Minibinder design against an Hsp20/alpha crystallin family protein

Target, from a Deltaproteobacteria bacterium: MESLKDKIEKEIREMRRQMLRMFQDFPGPKVMPALHSHRQGWTPPIDVYETSDEYIILVDLAGVDPKDIDIVVEDKVLRIRGRRNRPSIARATRVHEMEIDFGNFERYYRFPTPLDIARATSSYNNGLLEIVLPKKQKHATVTISLTAK

Starting binder: ETIREIGERYMDELYREGVLDGLSAEQLSAILDMFARLVELIEEAEGEVSPEEVEQFFQRFADLARQ

The two are predicted to dock like this:
Amino acid sequence: MESLKDKIEKEIREMRRQMLRMFQDFPGPKVMPALHSHRQGWTPPIDVYETSDEYIILVDLAGVDPKDIDIVVEDKVLRIRGRRNRPSIARATRVHEMEIDFGNFERYYRFPTPLDIARATSSYNNGLLEIVLPKKQKHATVTISLTAK
Amino acid sequence: ETIREIGERYMDELYREGVLDGLSAEQLSAILDMFARLVELIEEAEGEVSPEEVEQFFQRFADLARQ
Repeated sequence: MESLKDKIEKEIREMRRQMLRMFQDFPGPKVMPALHSHRQGWTPPIDVYETSDEYIILVDLAGVDPKDIDIVVEDKVLRIRGRRNRPSIARATRVHEMEIDFGNFERYYRFPTPLDIARATSSYNNGLLEIVLPKKQKHATVTISLTAK
Repeated sequence: ETIREIGERYMDELYREGVLDGLSAEQLSAILDMFARLVELIEEAEGEVSPEEVEQFFQRFADLARQ
């Protein structure tokens, strides 16, 4: 006679077998490399605009908590990193489409001119990240040297 | 805290860790079906398993999915 605990143990062992058969392999990389995205991450799409005085970058990060967005500007390079968490839908029994990217993300962009990093600003509204990166100003000064020699 | 709520904590961890990110829709559907079956079995054994044992069962399930 099998106890209820023994039934549970038996089912967990069957789940292990089912998982192995489902992936046709020992747990590991034979599931296609593209399907191991949890290490590689995804790349958010961006638009980059330039005005006379600044660059304006729009980043599509719908569903990302702003505390999970890391923005770094160093020299001429912008790096955007973070994580978009998949919602837990434990009560679902079937998935028909899965096209939204979740997990870690990273995006780099190099600008052609020096940046005034100290004046950089950002805002995040409705899943759209806006970054404003002013260009370094050239101070136009006419200096007439009065000292001769 | 219900048995389903306990199990959902372990599923939440799998989602947060990105373990499920690489699965096809069909594979994820199979994992979700397995989770539901495990919840049902533990609920049937409620009163015969301690809360610690419930946690251990879900931990083992989650560890399988991580592999």

The binder had three helices. Its second and third lay along a target helix running from about L4 to M22, while its first helix and the start of its second met target residues between R86 and M98. All structures and binding outcomes here were computed, and none was measured in an assay. Each trial added mutations to the parent sequence, the best binder up to that point.

1. L41F+F57R gave a far poorer predicted binder, with no reliable pose. Binder L41 had rested against target E11, and binder F57 against target I8, E9 and I12. Placing a charge beside two isoleucines may have been costly, though the bulkier F41 could also have contributed.

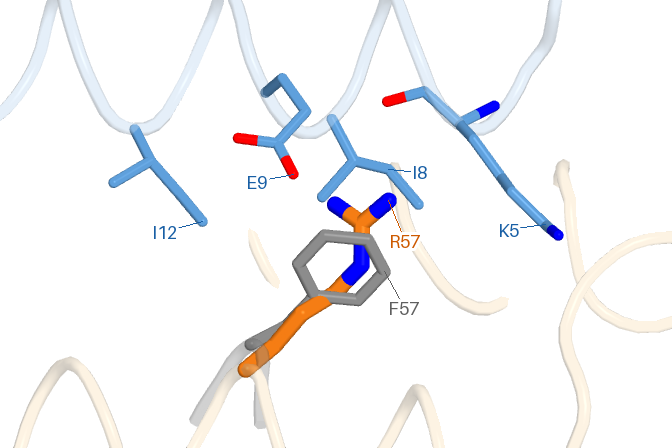
F57R overlaid on the parent's pose near target K5, I8, E9 and I12, with the old side chain gray, the new one orange and target residues blue. These views use one predicted model apiece and draw its polar contacts as dashes; a bond that most other predictions lack is treated as absent in the text.

2. F57Y+Q67P made a better predicted binder and became the parent sequence. Binder Y57 gave up the contact with target E9 but still covered I8 and I12, suggesting that an aromatic ring suited this patch. At the binder's C-terminus, Q67 had only grazed target R16, and P67 made no lasting contact. Neither mutation could be credited alone.

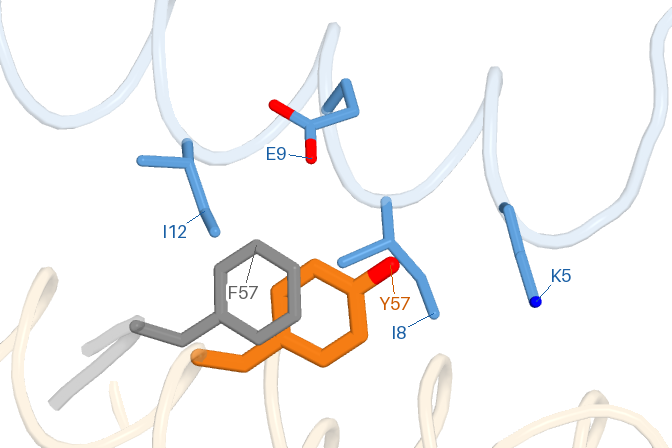
F57Y with target K5, I8, E9 and I12.

3. G18E+F61I was a far poorer predicted binder, and no dependable pose emerged. Binder F61 had lain against target M15 and M19, which a shorter, branched isoleucine might cover less well. Binder G18 had scarcely reached target R83, but replacing a loop glycine can strain the backbone.

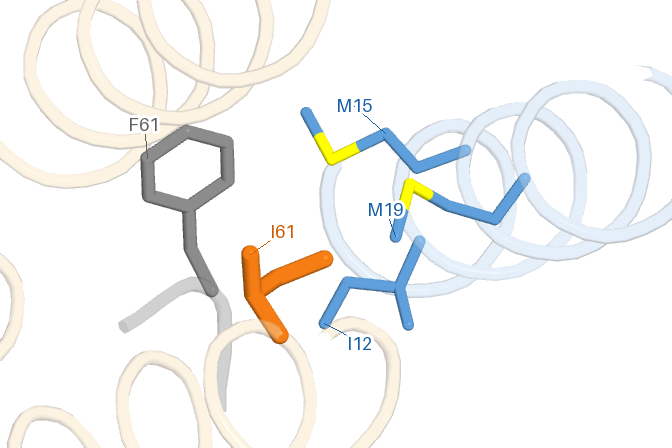
F61I with target I12, M15 and M19.

4. E26R+S29E left predicted binding about the same and was not kept. Binder position 26 stayed free of the target. Binder E29 retained the serine's hydrogen bond to the target V95 backbone and added a salt bridge to R94. Losses elsewhere, including the bridge from binder D21 to target R86, may have offset that gain.

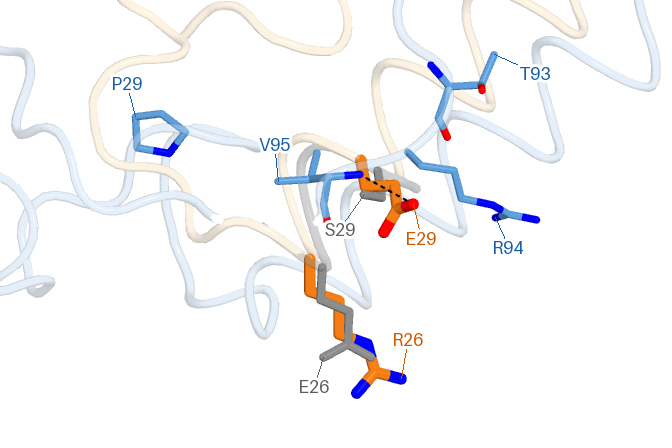
S29E+E26R with target P29, T93, R94 and V95.

5. L32A+E48W yielded a poorer predicted binder. Binder L32 had packed against target A92, T93 and R94, contacts that the small alanine lost. At binder position 48, a backbone hydrogen bond with target K5 gave way to packing on L4. The pose moved, and the binder's first helix lost contacts with target S88 and A90.

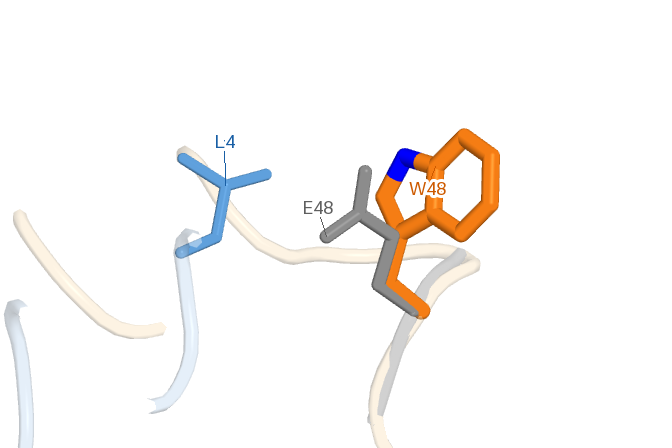
E48W with target L4, the old binder overlaid on the new pose.

6. With L20F+A36W, the design was a better predicted binder, and both mutations were carried forward. Binder A36 had made no stable contact, whereas W36 lay against target R91 and T93 and hydrogen-bonded to the A92 backbone. Binder F20, like the leucine, only skimmed the target. The tryptophan's added reach was the likelier explanation, although it was not tested alone.

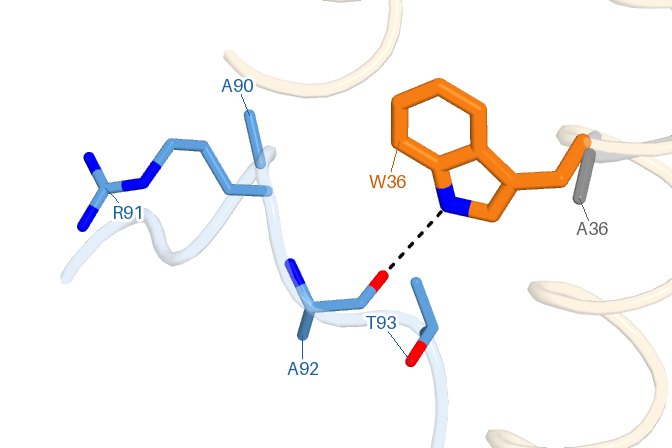
A36W with target A90, R91, A92 and T93.

7. Y15E+A65V produced a poorer predicted binder. Binder Y15 had packed against target R86, S88 and I89. E15 instead formed salt bridges with target R83 and R86, while binder D21 lost its own bridge to R86. Binder position 65 touched target M19 before and after. The new charge pairs may not have repaid the loss of the ring's packing.

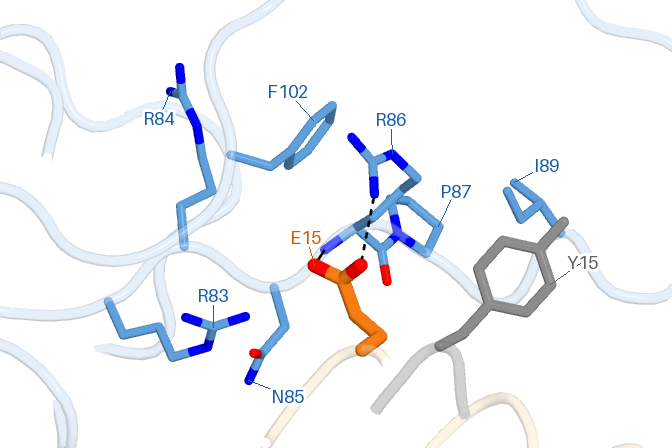
Y15E with target R83, N85, R86, I89 and F102.

8. E8H+D33A gave a better predicted binder and became the parent sequence. The pose shifted, bringing the binder's first two helices against the target's strands. Binder E8 had touched target A90; H8 sat against D75, K76 and R110, hydrogen-bonding to R110. Binder D33 had hardly met target T93, while A33 packed on Y108. Salt bridges also formed from binder R4 to target E74 and from binder D12 to target K76. Removing the acids plausibly eased the approach to acidic target D75 and aromatic Y108, but their separate effects were unresolved.

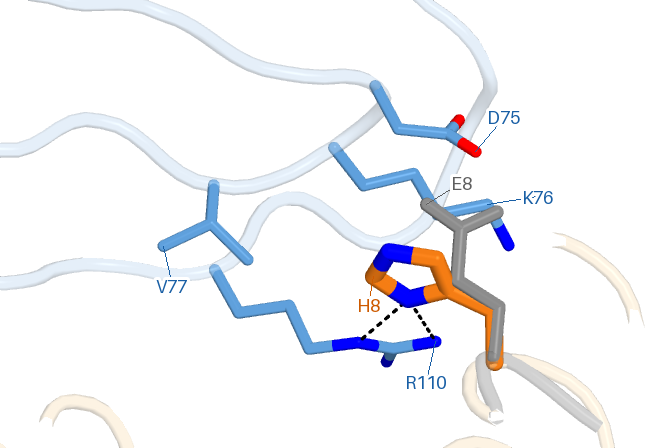
E8H with target D75, K76, V77 and R110, the old binder overlaid on the new pose.

9. S29E+V49L was a far poorer predicted binder. Binder S29 had hydrogen-bonded to the target Y108 backbone, but E29 paired with target R94 as the pose slid back toward the earlier site. Binder H8 left target D75 and K76. Binder L49 touched target K5 just as valine had, which pointed to S29E as the likelier cause.

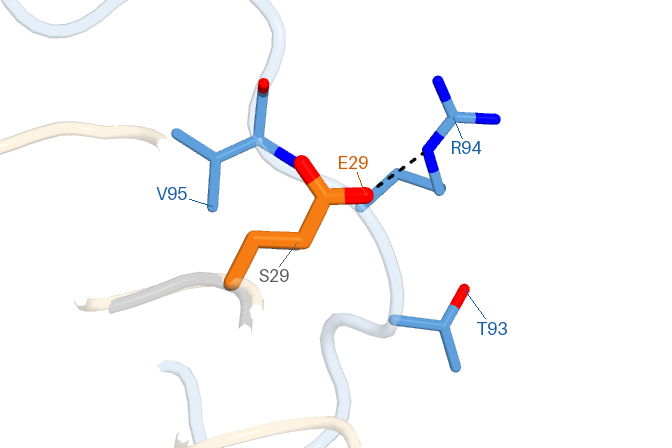
S29E with target T93, R94 and V95, the old binder overlaid on the new pose.

10. E26R+S29E, applied to this newer parent sequence, made a far poorer predicted binder. Binder R26 lost the glutamate's faint contact with target T43, and binder E29 left target Y108 for R94 and V95 as the pose moved. The same pair had been neutral in trial 4, so its cost apparently depended on the arrangement it disturbed.

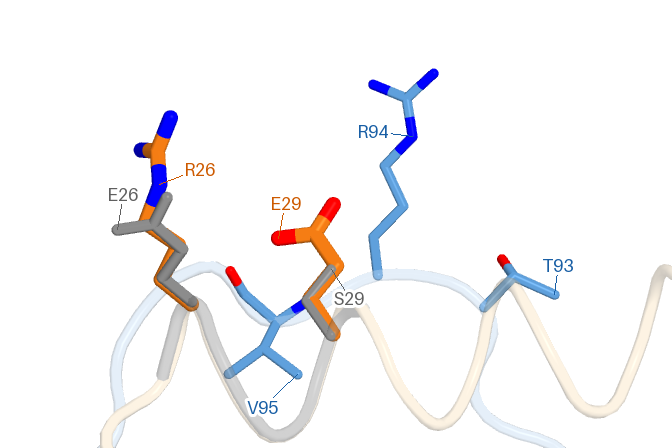
S29E+E26R with target T93, R94 and V95, the old binder overlaid on the new pose.

11. Y15E+S29E also resulted in a far poorer predicted binder. Here binder E29 kept the hydrogen bond to target Y108 and bridged to R107. Binder E15 traded the tyrosine's packing on target R110 for salt bridges with K76 and R110. However, binder H8 lost its hydrogen bonds to R110, and binder D12 came close to the like-charged target D75. Extra acids may have upset the existing polar network.

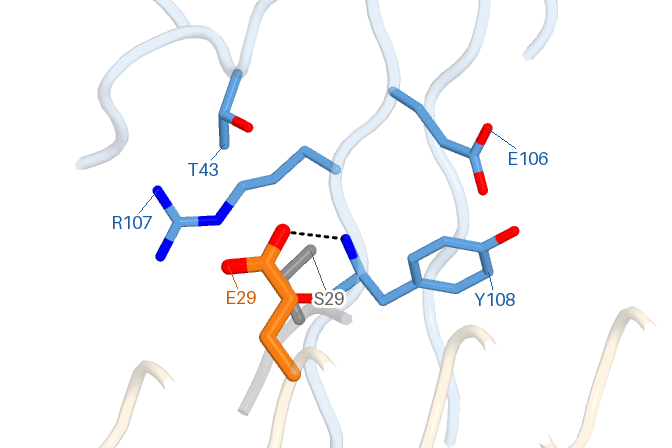
S29E with target T43, E106, R107 and Y108.

12. E52A+Q59E was a poorer predicted binder. Both positions lay in the binder's third helix, and neither held a contact with the target before or after. The contacts did not explain the result.

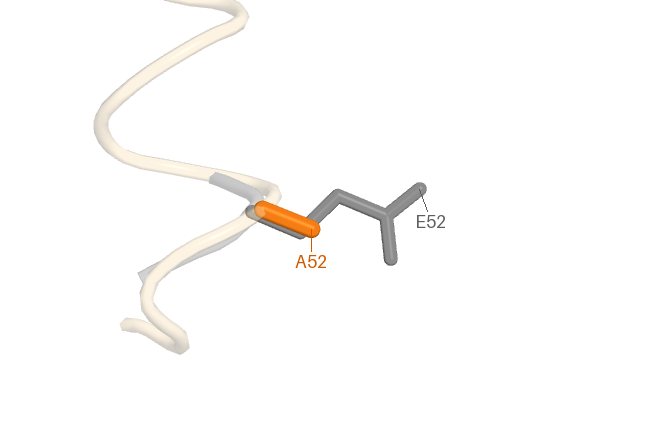
E52A, with no target residue near enough to be drawn.

13. V39M+V49L was about as good a predicted binder as the parent sequence, which was retained. Binder M39 just reached target E74, where valine had made no lasting contact, and binder L49 stayed on target K5. Binder H8 exchanged its hydrogen bonds to target R110 for one to E74, suggesting some freedom in its partners. The tolerance of L49 here supported the suspicion of S29E in trial 9.

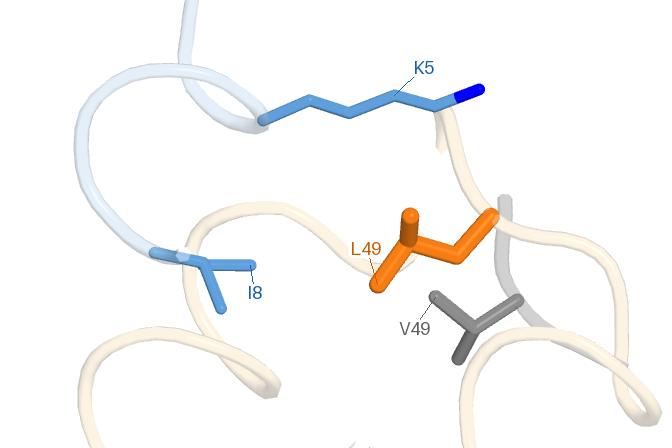
V49L with target K5 and I8.

14. R60Q+A65V gave a far poorer predicted binder. Binder Q60 still touched target I12 but, being uncharged, lost the arginine's salt bridge to E9. Binder position 65 only brushed target M19 in either form. The pose shifted, and binder R4 and H8 lost contacts around target E74 to K76. The missing bridge was a plausible cause, although A65V had also been part of the setback in trial 7.

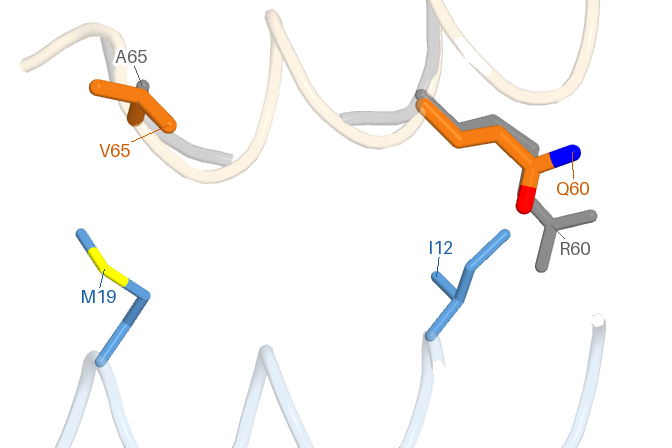
R60Q+A65V with target I12 and M19, the old binder overlaid on the new pose.

15. S29E+A30G made the design a far poorer predicted binder. The pose changed, and binder E29 found no steady partner to replace the serine's bond to target Y108. Binder position 30 remained at the edge of target M22, though glycine may have destabilized the helix. Every variant carrying S29E on this parent sequence had fared much worse.

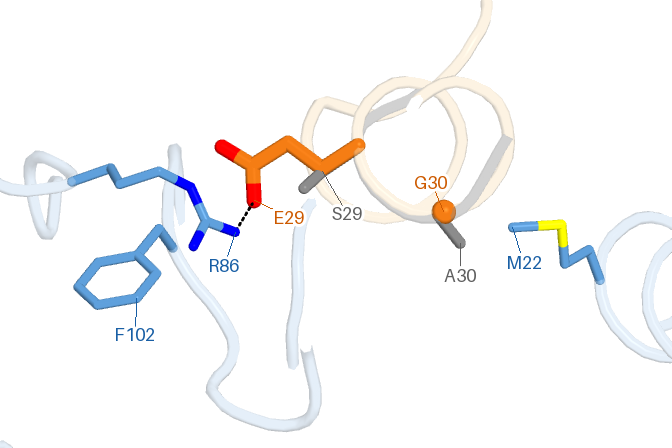
S29E+A30G with target M22, R86 and F102, the old binder overlaid on the new pose.

16. A33L+E53Y was a far poorer predicted binder, for which no trustworthy pose was found. Binder A33 had sat against target Y108, where leucine may have been too large. Tyrosine at binder position 53 could not reproduce the glutamate's salt bridge to target K5. Either change could have been responsible.

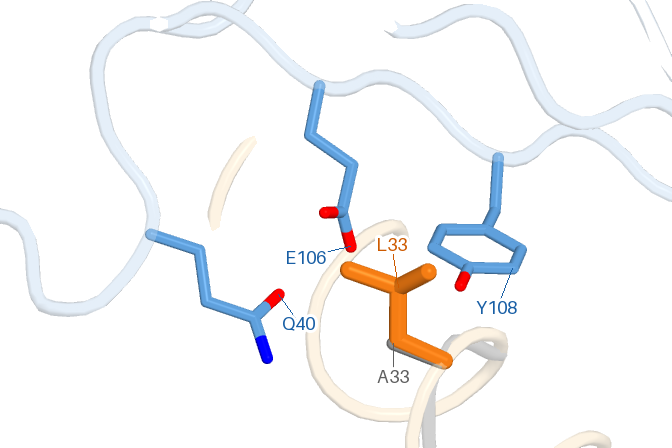
A33L overlaid on the parent's pose near target Q40, E106 and Y108.

17. D12E+L32M yielded a far poorer predicted binder. Binder D12 had bridged to target K76 and R110, and binder L32 had packed along target Y108, Y109 and R110. Neither replacement held a stable contact, and binder H8 lost its hydrogen bonds to R110. Charge and hydrophobicity were preserved, so side-chain length and shape probably mattered.

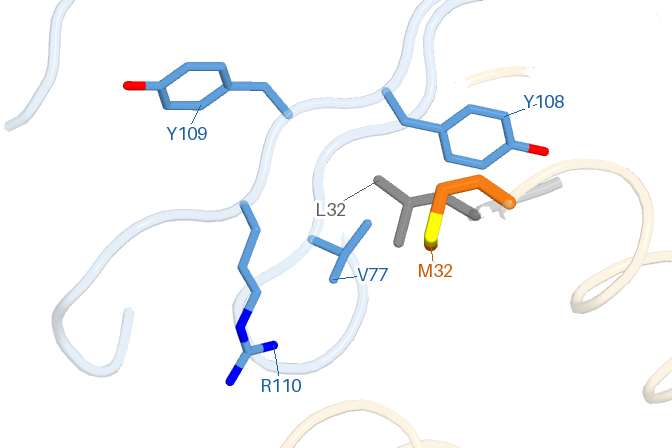
L32M with target V77, Y108, Y109 and R110.

18. H8K+L41Y gave a far poorer predicted binder. Binder K8 kept none of the histidine's contacts with target D75, K76 and R110, perhaps because the basic residues repelled it. Binder Y41 touched target K7 and E11, whereas leucine had touched I8 and E11. The pose shifted, and the salt bridges from binder R4 to target E74 and binder D12 to target K76 disappeared.

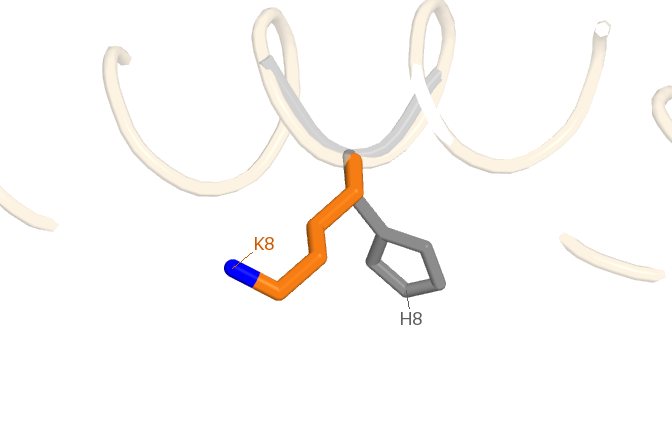
H8K with the old binder overlaid on the new pose and no target residue near enough to be drawn.

The best design came from trial 8 and carried E8H+L20F+D33A+A36W+F57Y+Q67P. It was a far better predicted binder than the start, with a confidently modelled interface.

Final binder: ETIREIGHRYMDELYREGVFDGLSAEQLSAILAMFWRLVELIEEAEGEVSPEEVEQYFQRFADLARP

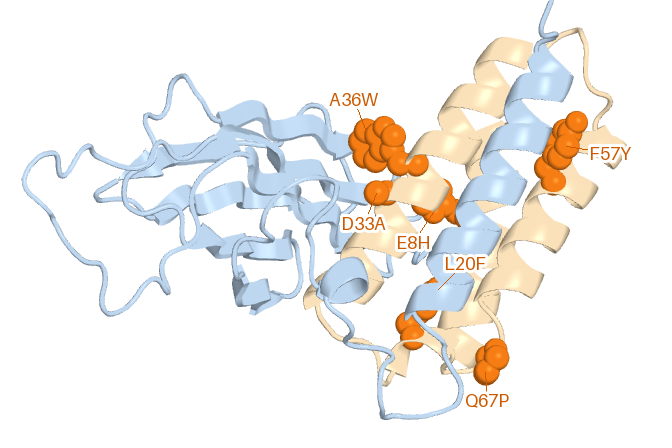
The final complex, with the target pale blue, the binder pale orange and the side chains that differ from the start as orange spheres.

The predictions favored a binder that engaged both the target's helix and its strands, though paired mutations left individual preferences uncertain. Along the helix, they favored aromatics at binder positions 57 and 61 over target I8, I12, M15 and M19, supported by binder I31, M34, L38, L41 and L64. Binder E53 and R60 supplied charges complementary to target K5 and E9.

On the strands, they favored a large aromatic at binder position 36, where tryptophan covered target V72, E74, V77, R79 and Y108. Around target Y108, they favored serine at binder position 29, leucine at 32 and a small alanine at 33. Binder H8, D12 and Y15 gathered around target R110, with binder R4 pairing with target E74.

On this interface, the predictions argued against glutamate at binder positions 15 and 29, even where it made new salt bridges. More tentatively, they disfavored lysine at 8, longer side chains at 12, 32 and 33, aromatics at 41, and loss of the rings at 57 and 61 or the charges at 53 and 60.